A phenylalanine sits on a strand near the N terminus of the target, a UPF0033 domain-containing protein from Pseudomonadota. Its ring offers a nanobody a surface to pack against, and the strand's backbone offers hydrogen bonds. All structures here are computed, and every statement about binding comes from a prediction, not a measurement.

Target sequence: MADSPEIAHFLDISNDICPMTFVKTKLFLERLDAGALLDVRLKGPEPLNNVPRSVRDHGHEILSLAPEDPARPETDAPHRLVIRKTA

Starting nanobody, with both chains numbered sequentially: QLQLVESGGGLVQAGGSLRLSCTASGETFIMGWFRQGPGKEREFVASILVSAGHTNYADSVKGRFTISRDNAKNTLYLQMNSLKSEDTAVYYCAAIEPKEGVADILPGEYTYWGKGTRVTVSS

Modelled complex:
Amino acid sequence: MADSPEIAHFLDISNDICPMTFVKTKLFLERLDAGALLDVRLKGPEPLNNVPRSVRDHGHEILSLAPEDPARPETDAPHRLVIRKTA
Amino acid sequence: QLQLVESGGGLVQAGGSLRLSCTASGETFIMGWFRQGPGKEREFVASILVSAGHTNYADSVKGRFTISRDNAKNTLYLQMNSLKSEDTAVYYCAAIEPKEGVADILPGEYTYWGKGTRVTVSS
């Protein structure tokens, strides 16, 4: 737990379709330094399944995945995936 | 235009507790608390990444202060326990809107600020 500030980035892929969803996410993560956070807005059954799997497969940490609005948990509503760049 | 309104400041004895509130008028990406003591520069206290609830604290307040948020009310809280005279300051709520790009926890990246609420800790 360093006193260094965390750096957070926001990426909205909720209007993209696979494979652009996980391609954009992967490319964004490649530009980040280790320890940075990426907060991704996404929706749809395919991105909600494929993007988190891609992120884990590339060795990054998922801090959370949840509906943006708790009252709208359906897969077609926006969700937020928060990732920590690990390497 | 995002607006932030703080409340909950006041006079409290050392060792006491106080809870600050801040209501935001719109969507936020990161919210935080900053403070400015007499004759000092504004300093970071705590922040929360709104989407996930991920929090960060200045070392001087770790273990004593807790930042939290009520998403339904769009309201940020700072629970301050074990207060010390050096915690005396004007406390400011601050926020960053969701916008693709980089956001730091430091004051330089926060674009929206409340007017502040004064906290005085007496010994």

That phenylalanine is target F10, contacted at the outset by binder F29, P98, E100 and G101. Each mutant is built on the best design so far, called the reference, and compared with it.

The first change, P98A, replaces a proline that rests against target F10. Predicted affinity falls, and the mutant cannot be placed on the target with confidence. Proline may supply both a packing surface and a restraint on the shape of its loop, CDR3.

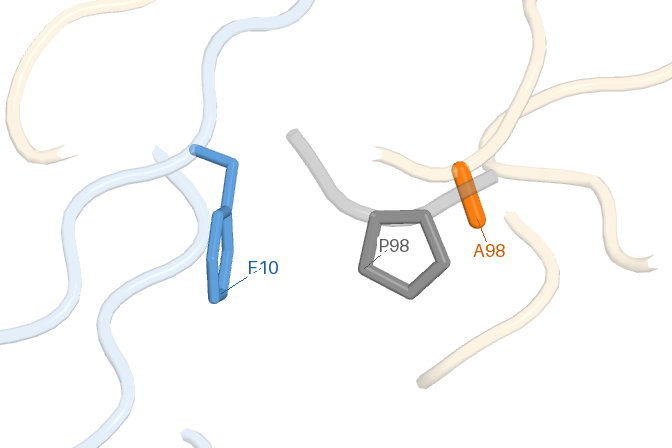
P98A beside target F10, with the old side chain gray, the new one orange and target residues blue. Throughout, dashed lines are the polar contacts of just the one model drawn; the text follows the consensus of the predictions, so the two can differ.

E100P/A103Y alters a glutamate lying against target F10 and an alanine that grazes target A8. Predicted binding is weaker. No reliable pose emerges, so there are no contacts to explain the loss or divide it between the changes.

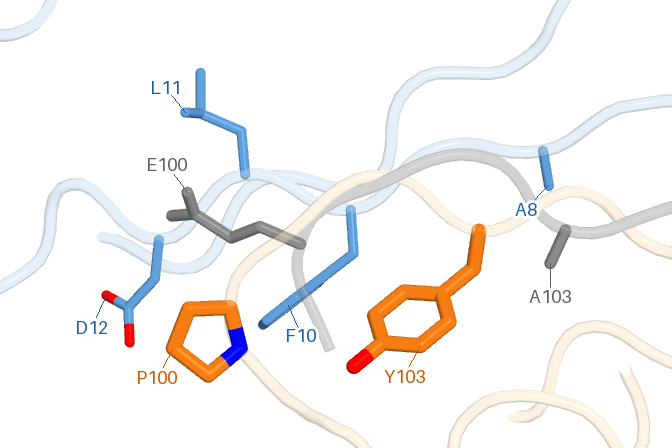
E100P/A103Y with target A8, F10, L11 and D12.

L106G removes a side chain that only brushes target P5. Predicted affinity rises, and this mutant becomes the reference. Glycine makes no lasting contact, but the binder shifts: its E27 meets target E68, its D104 meets target P5, and its S51 gains a backbone hydrogen bond with target S64, while its L49 leaves target V82. A smaller, more flexible residue may let the loop settle differently.

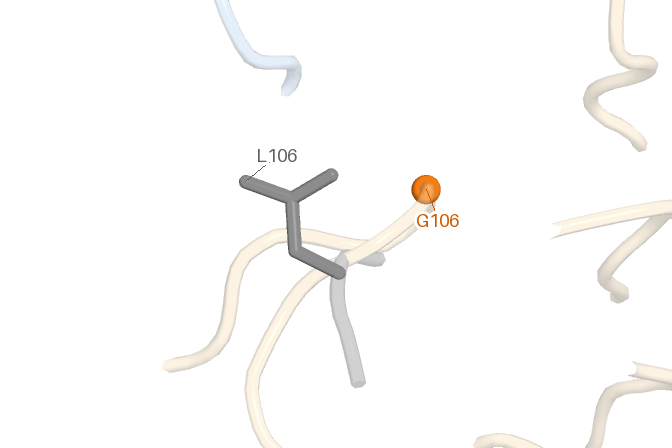
L106G, with the old binder laid onto the new pose.

In this reference, binder E100 lies against target L11 and hydrogen-bonds to the backbone of target D12, while binder A103 pairs backbone to backbone with target A8. E100L/A103W changes both and is predicted to impair binding. In the altered pose, leucine contacts target F10 and tryptophan reaches target L27 and R31. These hydrophobic contacts apparently fail to repay the lost hydrogen bonds.

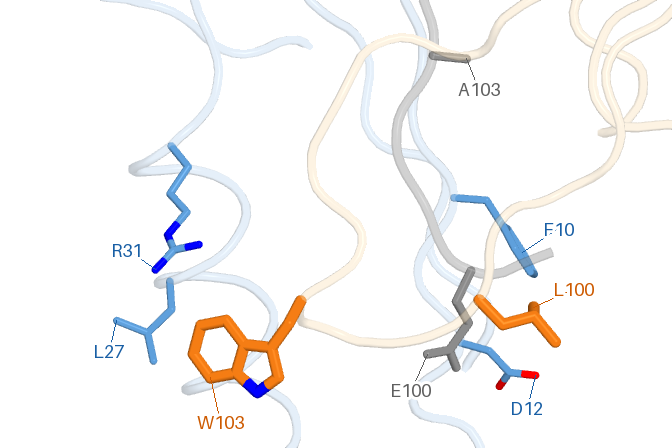
E100L/A103W in overlaid poses, with target F10, D12, L27 and R31.

A103M changes only the alanine paired with target A8. Predicted affinity falls sharply. The binder moves, and methionine merely skims target I7, A8 and H9, without the backbone bond. A main-chain bond can depend on the side chain, probably because that side chain must fit for the backbones to meet.

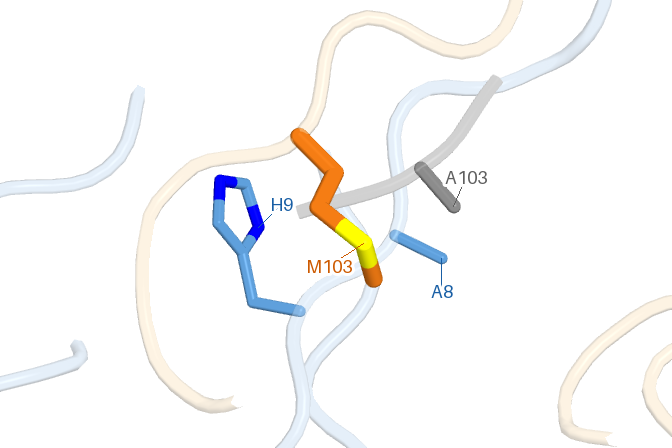
A103M with target A8 and H9.

E100I puts a branched hydrocarbon in place of the glutamate that engages target L11 and D12. Predicted affinity decreases. Isoleucine settles on target F10, but the pose shifts and binder G101 loses its backbone bond to that residue. Isoleucine's side chain cannot hydrogen-bond, which may leave the loop less well anchored.

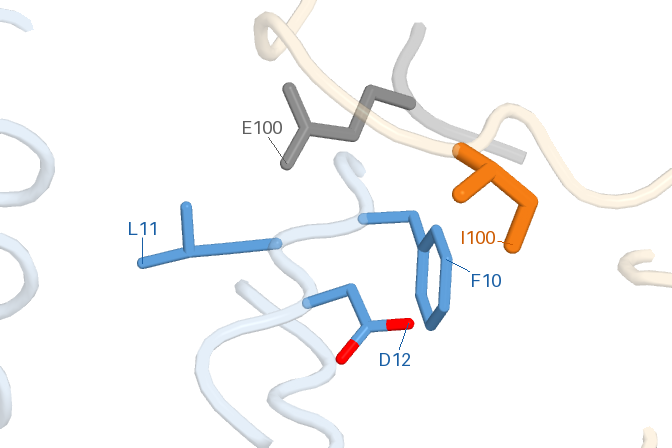
E100I with target F10, L11 and D12.

G101S/A103E replaces two small residues whose backbones bond to target F10 and A8, respectively. The pair is predicted to impair binding. Both bonds disappear, leaving serine in faint contact with target F10 and glutamate with target K24. This stretch may have little spare room, though either change could be responsible.

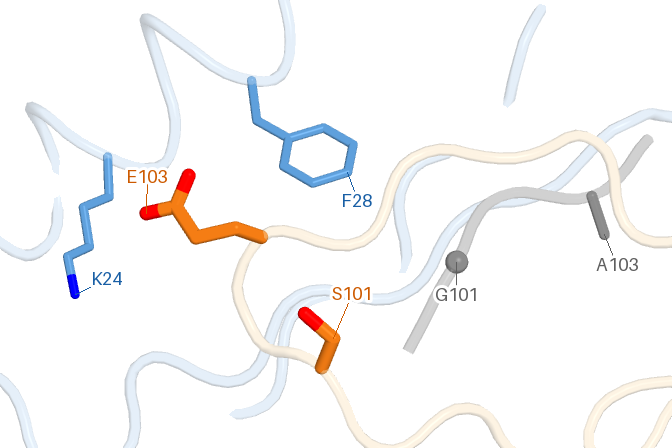
G101S/A103E in overlaid poses, with target K24 and F28.

E100F/A103V swaps the glutamate at target L11 and D12 and the alanine at target A8 for larger hydrophobic residues. Predicted binding is much weaker. Phenylalanine lies against target D12, and valine makes a backbone hydrogen bond with target H9 instead of A8. Together they seem to pull the loop out of alignment with the strand.

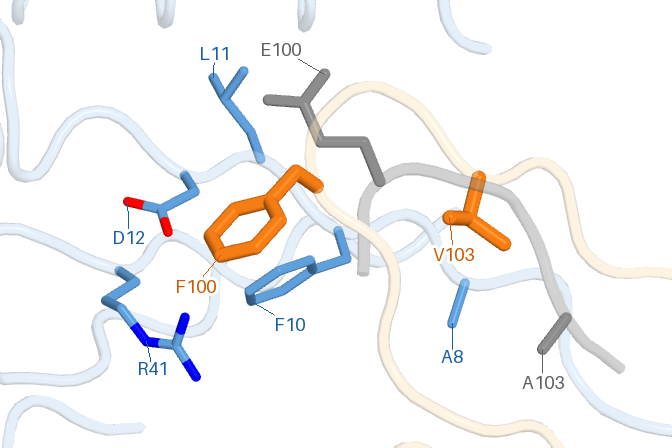
E100F/A103V with target A8, F10, L11, D12 and R41.

With A103D, the partner of target A8 becomes a short, acidic residue. Predicted affinity falls. Aspartate ends up just within reach of target R31, and the backbone pairing is gone. A polar side chain appears to fit poorly here too.

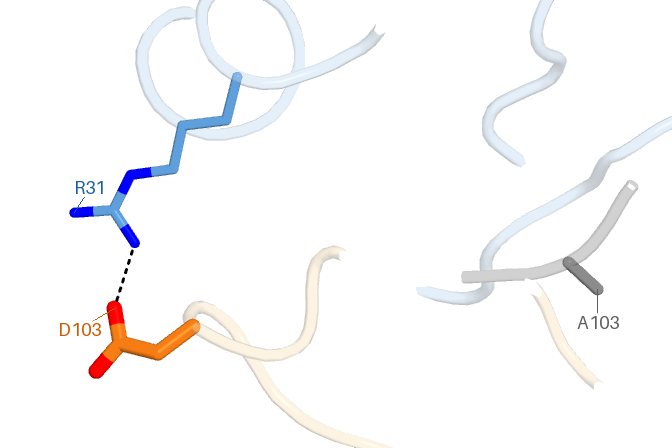
A103D in overlaid poses, with target R31.

A103W replaces the same alanine at target A8, this time with binder E100 intact. Predicted affinity decreases. Tryptophan only grazes target F10 and F28, and the backbone bonds to target A8 and F10 are lost. All three single changes suggest that position 103 needs to stay small, although size does not explain why methionine fares worst.

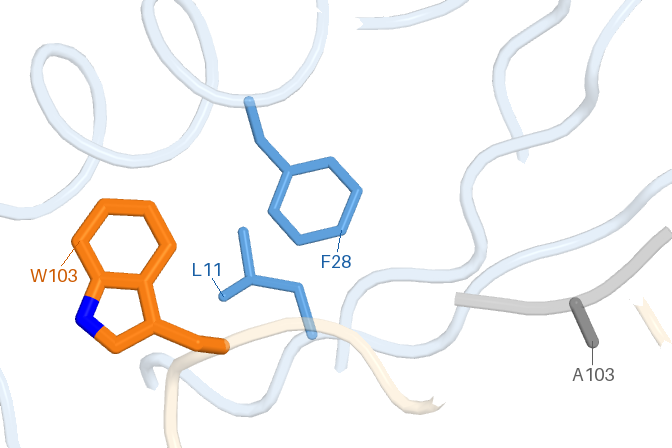
A103W in overlaid poses, with target L11 and F28.

Next door, V102P replaces a valine that leans on target H9. The change is predicted to improve binding and joins L106G in the reference. Proline keeps that contact, binder D104 and I105 gain contacts with target I7 and L37, respectively, and binder E27 trades packing against target E68 for a salt bridge with target R41. Proline may hold the loop in a suitable shape, even though binder G101 loses its bond to target F10.

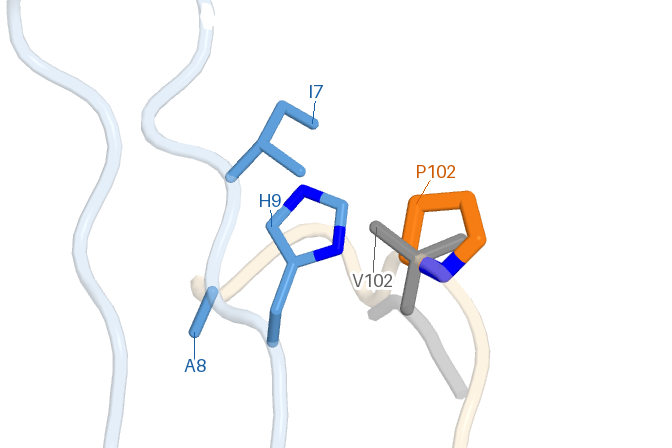
V102P with target I7, A8 and H9.

H54R/K99T changes a histidine that hydrogen-bonds to target E6 and rests against E6 and L37, along with a lysine that brushes target F10. Predicted affinity increases, and both changes are carried forward. Arginine forms a salt bridge with target E6 and lies against target L63, while threonine has no consistent partner. The salt bridge plausibly outweighs repulsion from nearby target R84, but this mutant alone cannot apportion the gain.

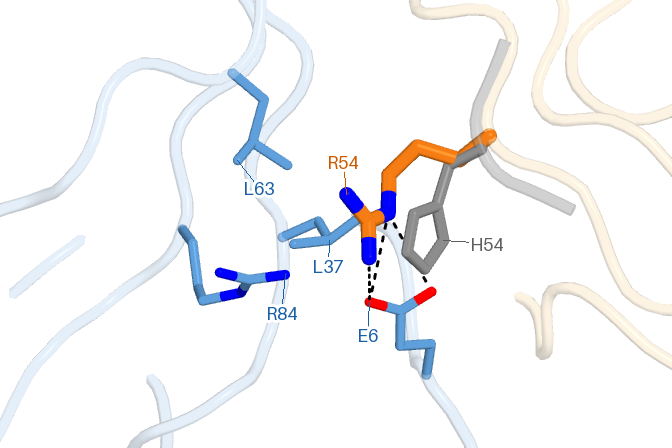
H54R with target E6, L37, L63 and R84.

R54H takes away the arginine at target E6 and L63 while keeping binder T99. Predicted affinity falls steeply. Histidine resumes its hydrogen bond to target E6 and its packing with E6 and L37. This isolates a contribution from arginine, probably its reach and dependable positive charge.

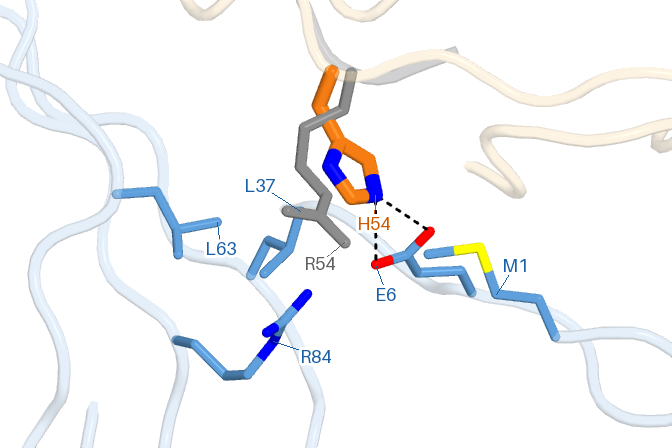
R54H with target M1, E6, L37, L63 and R84.

The complementary reversal, T99K, keeps binder R54 and replaces a threonine with no stable target contact. Predicted binding is weaker. Lysine skims target F10 in a shifted pose, where binder P102 leaves target H9 and binder A103 loses its bond to target A8. Threonine therefore contributes too, perhaps by supporting the loop's conformation.

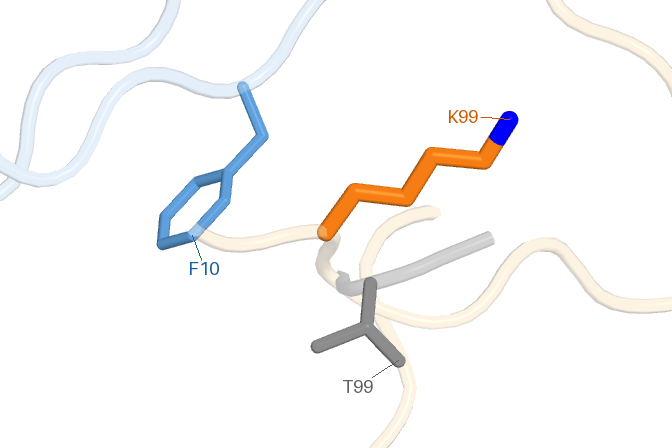
T99K with target F10.

D104A trims an aspartate that sits against target P5 and I7. Predicted affinity rises, making this the new reference. Alanine retains only the contact with target P5. The likely benefit is that a charged group no longer has to shed water beside two nonpolar residues.

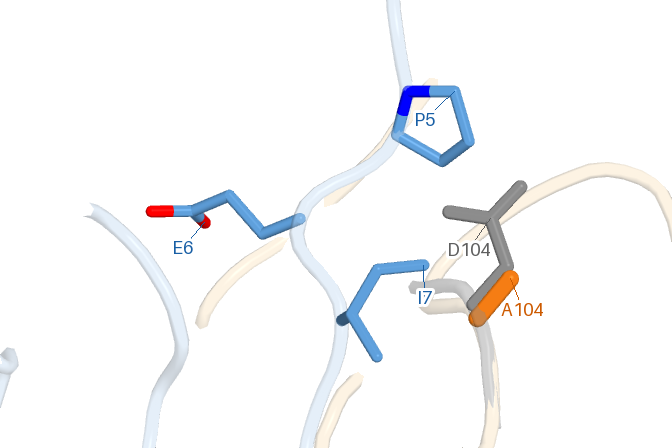
D104A with target P5, E6 and I7.

R54Y exchanges the arginine that pairs with target E6 and touches target L63 for a neutral aromatic residue. Predicted affinity decreases. Tyrosine contacts target E6, L37 and L63 and hydrogen-bonds to target R84, but makes no salt bridge. As with histidine, other contacts seem unable to replace the charge pair.

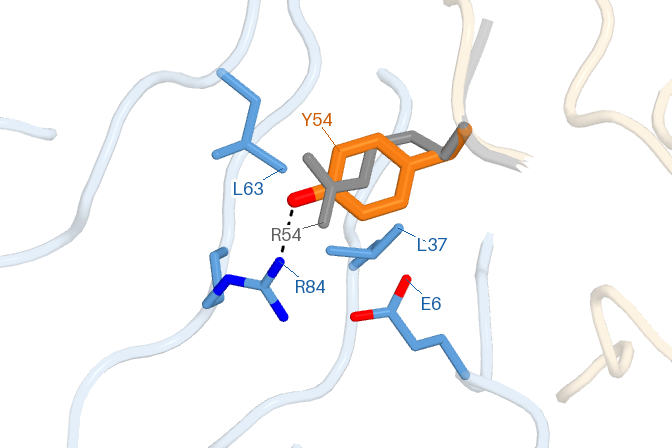
R54Y with target E6, L37, L63 and R84.

A52H enlarges an alanine that touches target V82. Predicted affinity is essentially unchanged, so the reference keeps alanine. Histidine reaches target L63 as well as V82, suggesting that there is room here but little reward for this extra contact.

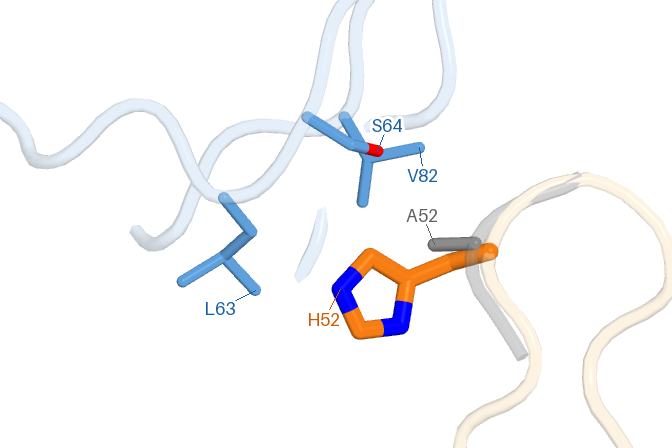
A52H with target L63, S64 and V82.

F29L/I105V shrinks two hydrophobic residues. The phenylalanine lies across target A8, H9, F10 and D39, while the isoleucine touches target A8 and pairs with the backbone of target E6. Predicted binding is far weaker. Leucine keeps the same neighbours, but valine moves to target F28 and R31, and binder P102 and A103 lose their hold on the strand. Reduced bulk may loosen the fit around target A8, though neither change is tested alone.

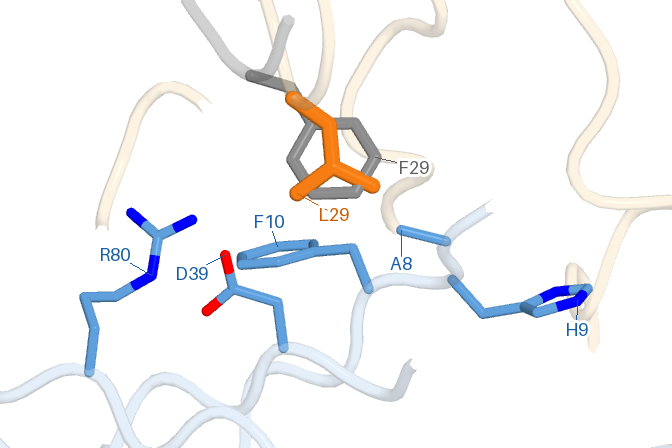
F29L with target A8, H9, F10, D39 and R80.

The best design overall carries H54R/K99T/V102P/D104A/L106G. Its predicted binding is much stronger than that of the starting nanobody, and its interface is modelled with confidence.

Final sequence: QLQLVESGGGLVQAGGSLRLSCTASGETFIMGWFRQGPGKEREFVASILVSAGRTNYADSVKGRFTISRDNAKNTLYLQMNSLKSEDTAVYYCAAIEPTEGPAAIGPGEYTYWGKGTRVTVSS

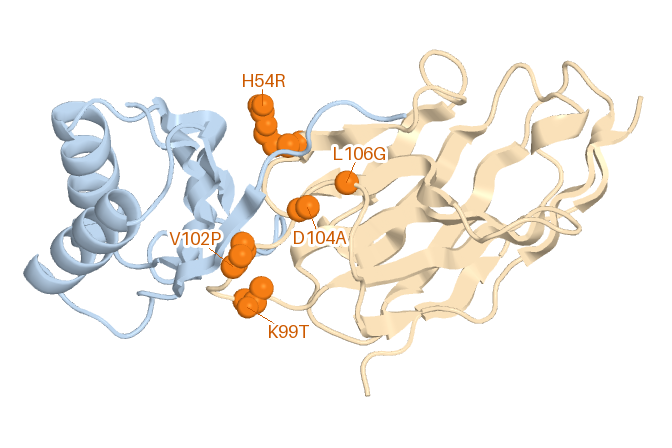
The whole final complex, with the target pale blue, the binder pale orange and side chains that differ from the start as orange spheres.

The predictions favor a binder whose CDR3 follows the target's N-terminal strand. In the final model, binder T99, A103 and I105 bond backbone to backbone with target F10, A8 and E6, respectively. Binder P98 and P102 rest against target F10 and H9, and binder F29 spans the same strand. Binder E100 now makes a backbone hydrogen bond with target H9 and touches target F28.

The preferred side chains are proline at binder positions 98 and 102, threonine at 99, glutamate at 100, alanine at 103 and 104, and glycine at 106. Outside that loop, the predictions favor arginine at 54 to pair with target E6, while 52 accepts alanine or histidine. They argue against enlarging 103, making 100 hydrophobic, leaving an acid at 104, or shrinking 29 and 105 together. Above all, they disfavor new side-chain contacts that come at the cost of the backbone pairing with target A8.